User: The target is dual specificity tyrosine-phosphorylation-regulated kinase 2-like, from Petromyzontidae.

Target sequence: MAKELQGRASDERYGVIRVLDTFQFRGHNCLVVELLKRSLKDVVRKGSAGRIYPRRLREYTGAILDFLLYAKGRGVVHADIKPDNILLTADGKVRVNDFGCSFYLKYKTQTVGGTLPYMAPELLLGYRVTCAVDMWALGCTVAELATGKVLFNSQTYKDHLHRCIEMGSETPDDA

Starting nanobody, numbered sequentially: DVQLVESGGGLVQPGGSLRLSCAASESLLYYYRMAWYRQGPGEQRELVAVIINPRITEYADSVKGRFTISRDNAKNMVYLLMSNLRPEDTAVYYCNRNPDAPWGQGTQVTVSS

Co-folded model of the target and the binder:
Amino acid sequence: MAKELQGRASDERYGVIRVLDTFQFRGHNCLVVELLKRSLKDVVRKGSAGRIYPRRLREYTGAILDFLLYAKGRGVVHADIKPDNILLTADGKVRVNDFGCSFYLKYKTQTVGGTLPYMAPELLLGYRVTCAVDMWALGCTVAELATGKVLFNSQTYKDHLHRCIEMGSETPDDA
Amino acid sequence: DVQLVESGGGLVQPGGSLRLSCAASESLLYYYRMAWYRQGPGEQRELVAVIINPRITEYADSVKGRFTISRDNAKNMVYLLMSNLRPEDTAVYYCNRNPDAPWGQGTQVTVSS
């Protein structure tokens, strides 16, 4: 998945983790990937501020959006966007990791997964998965990075669904 | 549209076990939520168990600890393992992704001595 998204060298701007080599060793398929420093979850947890301030957060959000637009254009759903899966390189560039839940909408090659606090409400209502689920998860991710706290720290799917619906009904655009 | 066929029901004594199966006509990979429902004689259909993924399941209080929902997306199957069955578990059991989607015929479970 990640290697398939990588494309040409100019596509590295879209924050796909770079696969440097592949090989078999003693019957196991192995990947060589670029060195990554830490996740955005770690930045928030280990940082003195406990959150990411607006200028830096805007930069990271933009990079993740570039990734999502690129992935959507190629028909790919990541399906597990969260702070733990957004990594930084040594020079501070954003990389989206963990394609274990990812799939092509056209070919359906991956399992159904994800992490409850970041799940879009339509998934819990039994509707078909679309690329929109990654945008919902990004919103939850940005809110968490901005505040240092999980936006929907839900314990059950019903609790999560209720919180998501209540949040949507309170949007400023309703005014 | 996904067509669902329930099977595995039957007559069983109290304390017995059954495994219900739900076969889907199309891939279940597009649908996170799958659930089992049941309808007893003269009763409304009620939710029994929900699975979102292997780590997120929920059960009606009346079946917690006795029933286990699972799914096999490669085989397009959803399962309900029922153990320590009681007469009040007697019902027609259905699987579905949500109440607004088309229902199958269900499978009858009868718990009786």
């Amino acid at each position: 998945m990640a290697k398939e998204l990588q494309g040409r060298a100019s596509d590295e701007r879209y924050g796909v983790i770079r696969v440097l080599d592949t090989f078999q060793f003693r019957g196991h398929n192995c990947l060589v990937v670029e060195l990554l420093k830490r996740s955005l979850k770690d930045v928030v947890r280990k940082g003195s501020a406990g959150r990411i301030y607006p200028r830096r957060l805007r930069e990271y959000t933009g990079a993740i959006l570039d990734f999502l637009l690129y992935a959507k254009g190629r028909g790919v759903v990541h399906a597990d966007i969260k702070p733990d899966n957004i990594l930084l390189t040594a020079d501070g560039k954003v990389r989206v990791n963990d394609f274990g839940c990812s799939f092509y909408l056209k070919y359906k090659t991956q399992t159904v997964g994800g992490t409850l606090p970041y799940m879009a409400p339509e998934l819990l209502l039994g509707y078909r998965v679309t690329c929109a689920v990654d945008m919902w998860a990004l919103g939850c991710t940005v809110a968490e990075l901005a505040t240092g706290k999980v936006l929907f720290n839900s314990q059950t799917y019903k609790d999560h669904l209720h919180r998501c619906i209540e949040m949507g009904s309170e949007t400023p655009d309703d005014a | 549209d996904v067509q669902l066929v329930e099977s595995g029901g039957g007559l069983v004594q109290p304390g017995g076990s059954l495994r219900l199966s739900c076969a889907a006509s199309e891939s279940l990979l597009y649908y996170y939520r799958m659930a089992w429902y049941r309808q007893g004689p003269g009763e409304q259909r009620e939710l029994v168990a929900v699975i979102i993924n292997p780590r997120i399941t929920e059960y009606a209080d009346s079946v917690k600890g006795r029933f286990t929902i699972s799914r096999d997306n490669a085989k397009n199957m959803v399962y309900l393992l029922m153990s320590n069955l009681r007469p009040e578990d007697t019902a027609v059991y259905y699987c579905n992704r949500n109440p607004d989607a088309p229902w199958g015929q269900g499978t009858q479970v009868t718990v009786s001595s």

Model: All structures and binding effects here are computed rather than measured.

User: With the starting nanobody as the template, does N98L strengthen binding?

Model: No, predicted binding gets far weaker. In CDR3, N98 hydrogen-bonds to the backbone of target L125 and G126. Leucine's side chain cannot make such bonds, which may explain why the variant has no reliable pose.

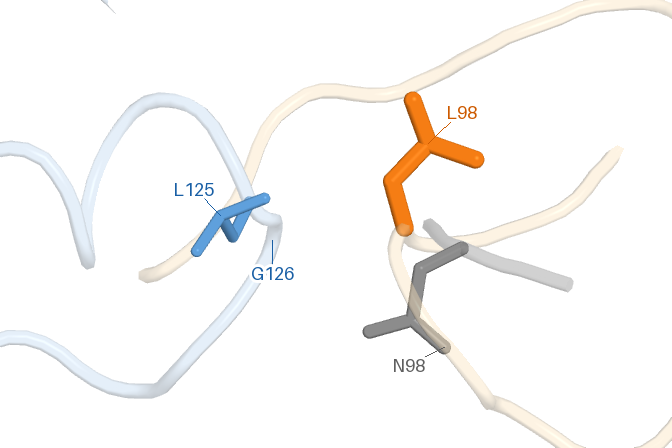
N98L overlaid on the earlier pose near target L125 and G126, with the old side chain gray, the new one orange and target residues blue. Only one of the repeated predictions is pictured each time, with dashes for its possible hydrogen bonds; a bond that most other predictions lack is treated as absent in the text.

User: Where does R33I stand relative to the template?

Model: Far behind it in the predictions. R33, in CDR1, lies against target L124, L125 and G126, and with isoleucine no convincing complex emerges. Despite the target's leucines, hydrophobicity seems insufficient here; arginine's long, flexible chain may fit better.

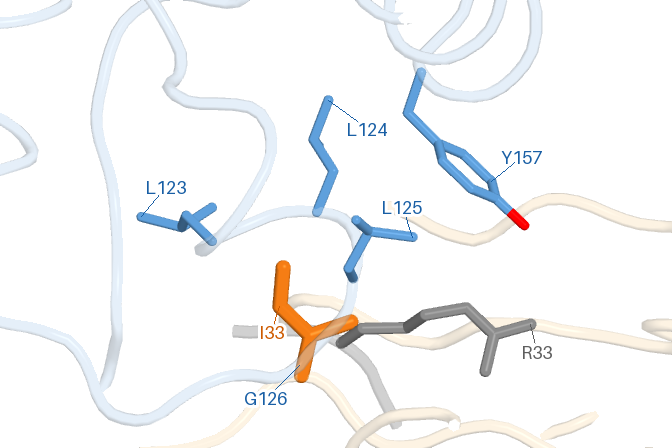
R33I with target L123 to G126 and Y157.

User: Is R33P a gain-of-affinity substitution?

Model: No, it sharply reduces predicted affinity, and the pose is uncertain. Proline probably lacks arginine's reach toward target L124 to G126, and it also constrains the binder's backbone.

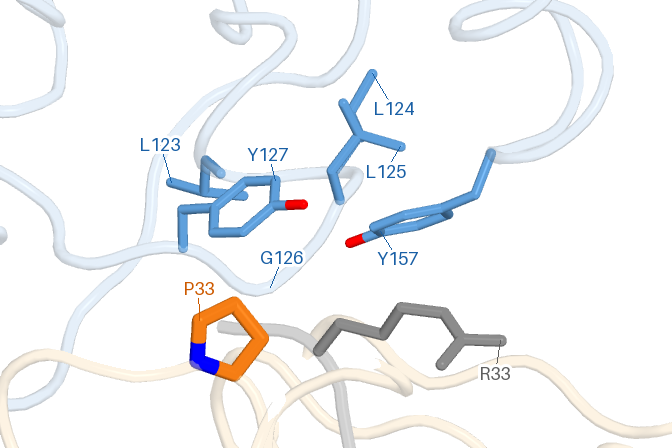
R33P with target L123 to Y127 and Y157.

User: Might a variant with Y31D and R33S bind more poorly?

Model: Yes, much poorer binding is expected, with no dependable pose. In CDR1, Y31 rests against target Y127 and R128. Aspartate could in principle pair with that arginine, but it gives up the ring, while serine shortens position 33. Either loss could be responsible.

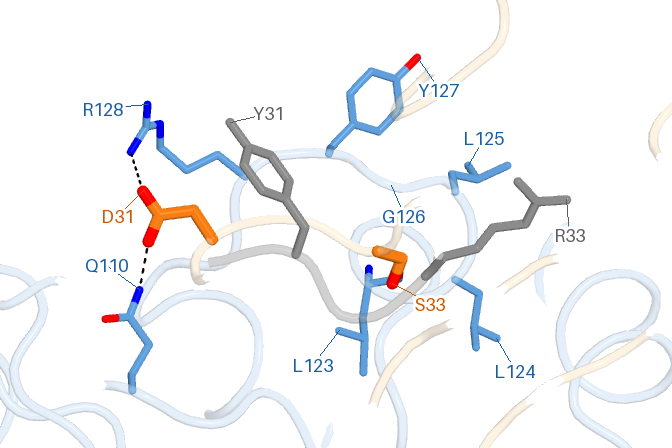
Y31D and R33S with target L123 to R128.

User: I'm considering ordering S27Y, L29F, Y32L and V50T together. Is that better or worse than the template?

Model: Worse; predicted binding drops. In the template's CDR1, S27 grazes target K108, and L29 contacts target K108, T111 and V112. Y32 sits against target V112, M119, L123 and V129 and hydrogen-bonds to the G113 backbone. V50, in CDR2, touches target Y157. The variant cannot be placed reliably, and no single substitution can be blamed.

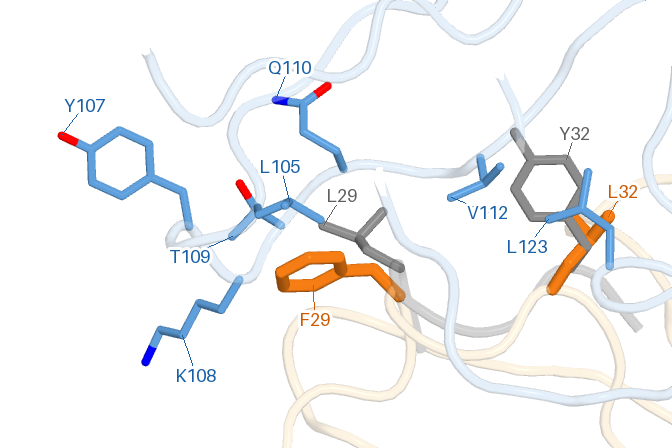
Y32L and L29F with target K108, Q110, V112 and L123.

User: Imagine a version differing from the template only by L29F, Y32F, I52L and E58D. How would its affinity compare?

Model: Predicted affinity is comparable, so the template stays. F29 finds target F103, K108 and Q110. F32 keeps most of tyrosine's hydrophobic contacts but loses the hydrogen bond. In CDR2, L52 retains target Y157 but releases M119 and L124, while the shorter D58 gives up hydrogen bonds to target T156 and Y157 and rests against Y157 and K158. These contacts may be dispensable, or gains may offset losses.

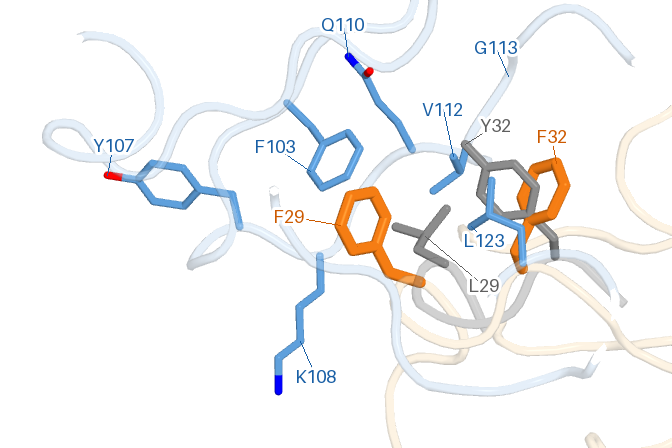
L29F and Y32F with target F103, K108, Q110, V112 and L123.

User: Does combining Y32L with R33P strengthen binding?

Model: No, computed binding is far weaker, without a trustworthy pose. The pair removes the ring facing target L123 and V129 and the arginine along target L124 to G126. R33P alone already causes a large drop, so this step says little about L32.

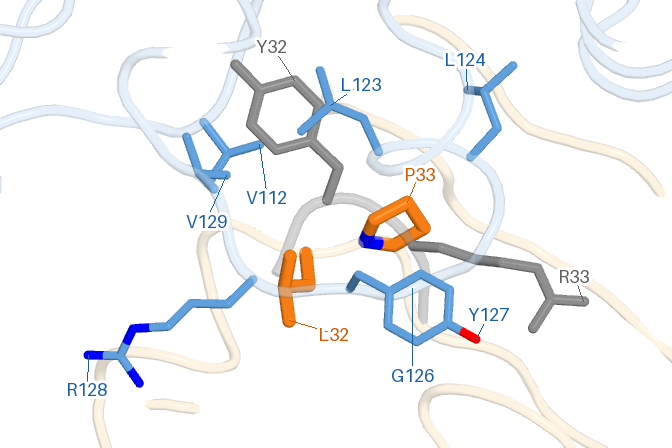
Y32L and R33P overlaid on the earlier pose near target V112, L123, L124, G126 and V129.

User: Where does L29A stand against the template?

Model: Ahead in predicted binding, so it becomes the template. Leucine presses on target K108, T111 and V112, whereas alanine only brushes F103, T109, T111 and V129. Binder E26 gains a salt bridge to target R128, although binder R55 loses its hydrogen bond to the target G114 backbone. Removing bulk may let CDR1 settle more favorably.

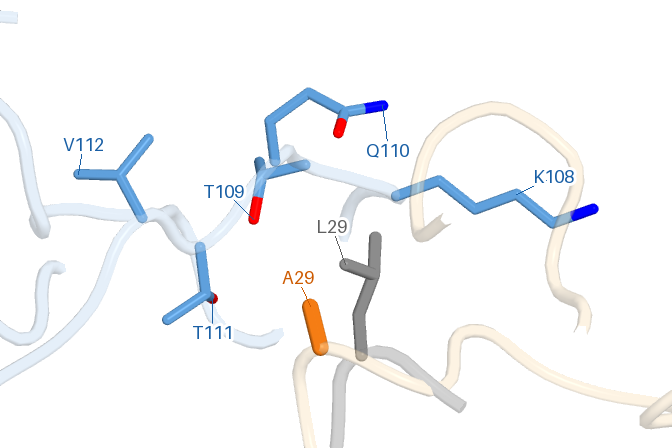
L29A with target K108 to V112.

User: Is Y32M with R55E a gain-of-affinity pair?

Model: Yes, predicted affinity improves, and both carry forward. M32 gives up tyrosine's hydrogen bond to target G113 and lies against V112, M119 and L123, a hydrophobic patch that plausibly suits a flexible, nonpolar chain. Position 55, in CDR2, has no stable contact before or after.

The pose shifts: binder A29 and Y30 gain contact with target K108, while binder V50, I52 and I56 each lose a contact. Methionine is the more obvious contributor, but the charge reversal may matter too.

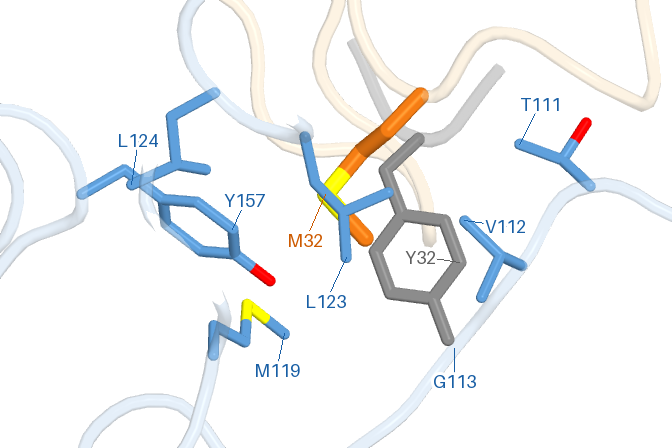
Y32M with target V112, G113, M119 and L123.

User: Might A29L with M32Y be expected to bind more poorly?

Model: Yes, poorer binding is expected. Y32 regains the bond to target G113 and touches L123 and V129, but leaves V112 and M119. L29 trades target K108 and Q110 for V112. As the pose moves, binder Y30 loses contact with target K108 and V129, and framework N73 loses its hydrogen bond to target T111. The restored bond apparently does not compensate.

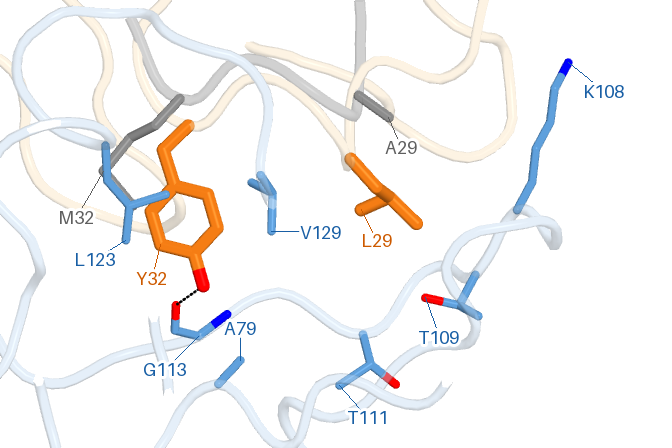
M32Y and A29L with target K108, T109, G113, L123 and V129.

User: If I order A29S with M32Y, is that better or worse than the template?

Model: Worse; modelled binding drops. S29 hydrogen-bonds to the target T109 backbone but lacks alanine's contacts with K108 and Q110. Y32 again touches target L123 and V129, and binder Y30 and N73 suffer the same losses, though some CDR2 contacts return. Since both steps restore tyrosine, they suggest a preference for M32 without isolating it.

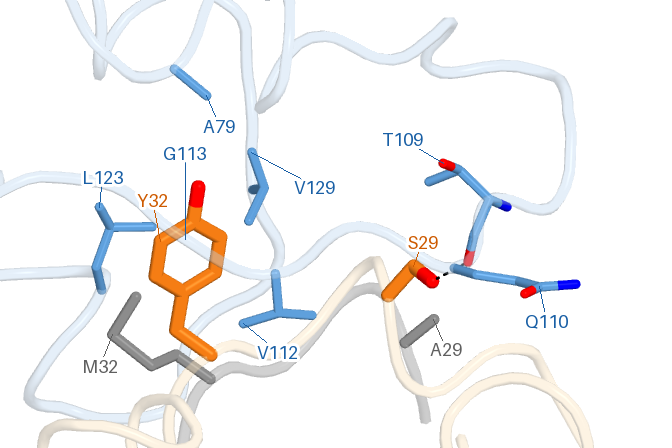
M32Y and A29S with target T109, Q110, L123 and V129.

User: How would affinity compare if only Y31F changed?

Model: It is predicted to be roughly unchanged, and the template keeps Y31. Both rings rest against target Y127 and R128, so the hydroxyl appears unnecessary.

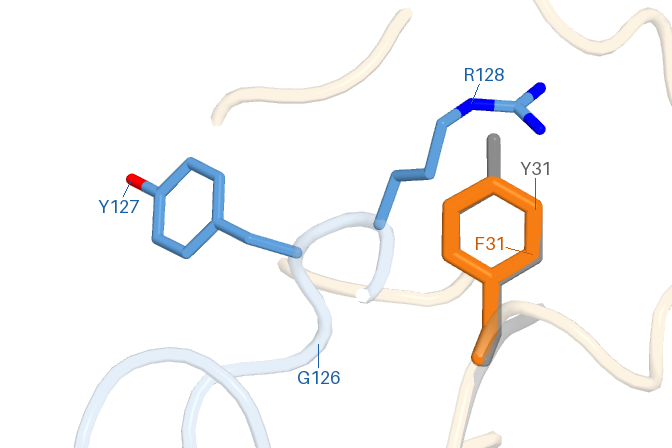
Y31F with target G126, Y127 and R128.

User: Do Y30R, M32R, R33S and R97Q together strengthen binding?

Model: No, predicted binding is far weaker, and no credible pose remains. Binder Y30 hydrogen-bonds to the backbone of target L105, K106 and V129 and nestles against K108 and R128. Arginine there would bring positive charge near those basic residues, and at 32 it would face a hydrophobic patch. The variant also gives up R33, along with R97 in CDR3, which bonds to the target G126 backbone. Any of these could contribute.

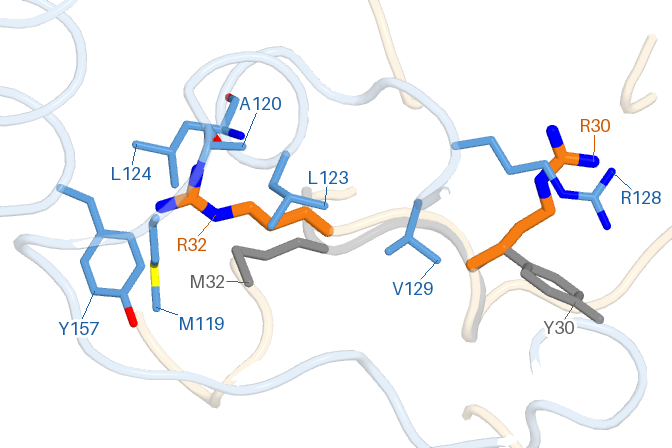
M32R and Y30R overlaid on the earlier pose near target M119, L123, R128 and V129.

User: Where does A29M stand relative to the template?

Model: Far behind, according to the predictions. Alanine contacts target K108, T109 and Q110, but methionine keeps only T109, and binder Y30 loses target K108. The longer chain may unseat CDR1. Size alone is not a full explanation, since F29 is tolerated in one earlier combination.

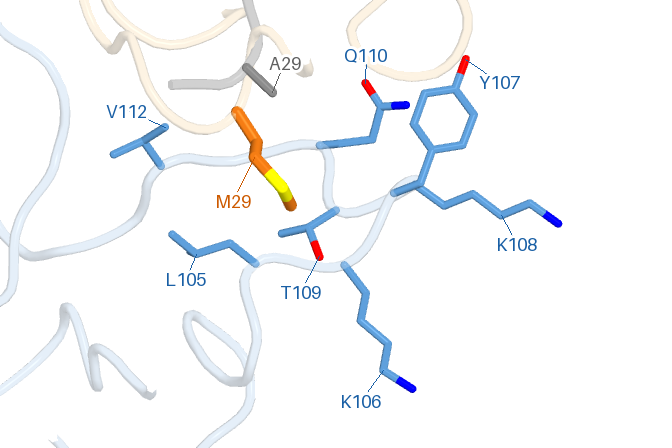
A29M with target K108, T109 and Q110.

User: Is the combination of Y31F, P54D, T57V and R97H a gain in affinity?

Model: Yes, computed affinity improves, and all four enter the template. F31 keeps target Y127 and R128. In CDR2, position 54 has no stable contact either way, while V57 now skims target Y157 and K158. H97 preserves arginine's hydrogen bond to target G126.

Elsewhere, binder M32 reaches target Y157, I52 regains target L124, and N53 bonds to the target V112 backbone. Binder I56 loses target Y157, and N98 loses its bond to target G126. Y31F is neutral alone, so the gain probably involves the other three, but the contacts do not reveal which.

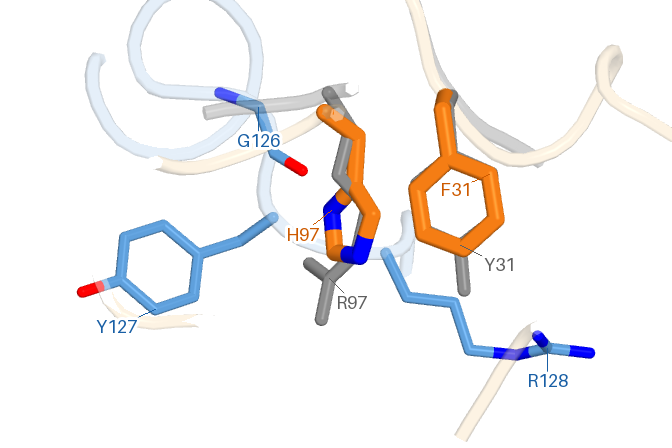
Y31F and R97H with target G126, Y127 and R128.

User: Which design is best overall, and what does this target want?

Model: The best carries L29A, Y31F, Y32M, P54D, R55E, T57V and R97H. It is predicted to bind far better than the start, with a confidently modelled interface.

Its sequence: DVQLVESGGGLVQPGGSLRLSCAASESLAYFMRMAWYRQGPGEQRELVAVIINDEIVEYADSVKGRFTISRDNAKNMVYLLMSNLRPEDTAVYYCNHNPDAPWGQGTQVTVSS

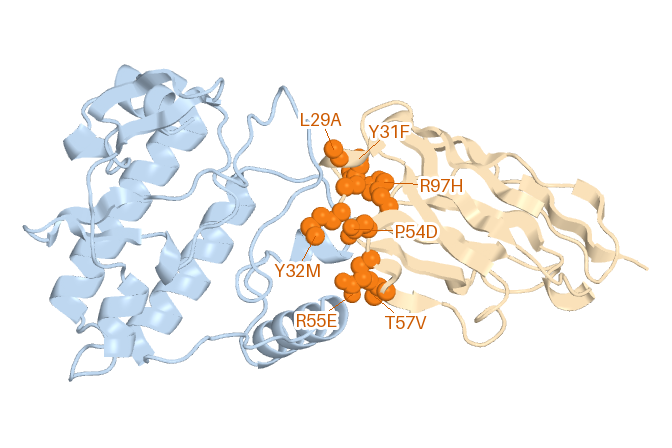
The whole final complex, with the target pale blue, the binder pale orange and side chains that differ from the start as orange spheres.

The predictions favor an interface led by CDR1. They favor alanine at binder 29 beside target K108 and Q110, tyrosine at 30 against target L105, R128 and V129, and an aromatic ring at 31 against target Y127 and R128. Methionine at 32 appears to suit the target's V112, M119 and L123 patch, while R33 lies along target L124 to G126. Binder E26 adds a salt bridge to target R128.

In CDR3, they favor hydrogen-bonding side chains at 97 and 98, facing the target backbone at G126 and L125. Binder I52 adds hydrophobic contact with target L124 and Y157, and binder N53 and N73 bond to target V112 and T111.

The clearest things to avoid in the binder are leucine at 98, methionine at 29, and isoleucine or proline at 33. Every variant that gives up R33 is predicted to bind far worse.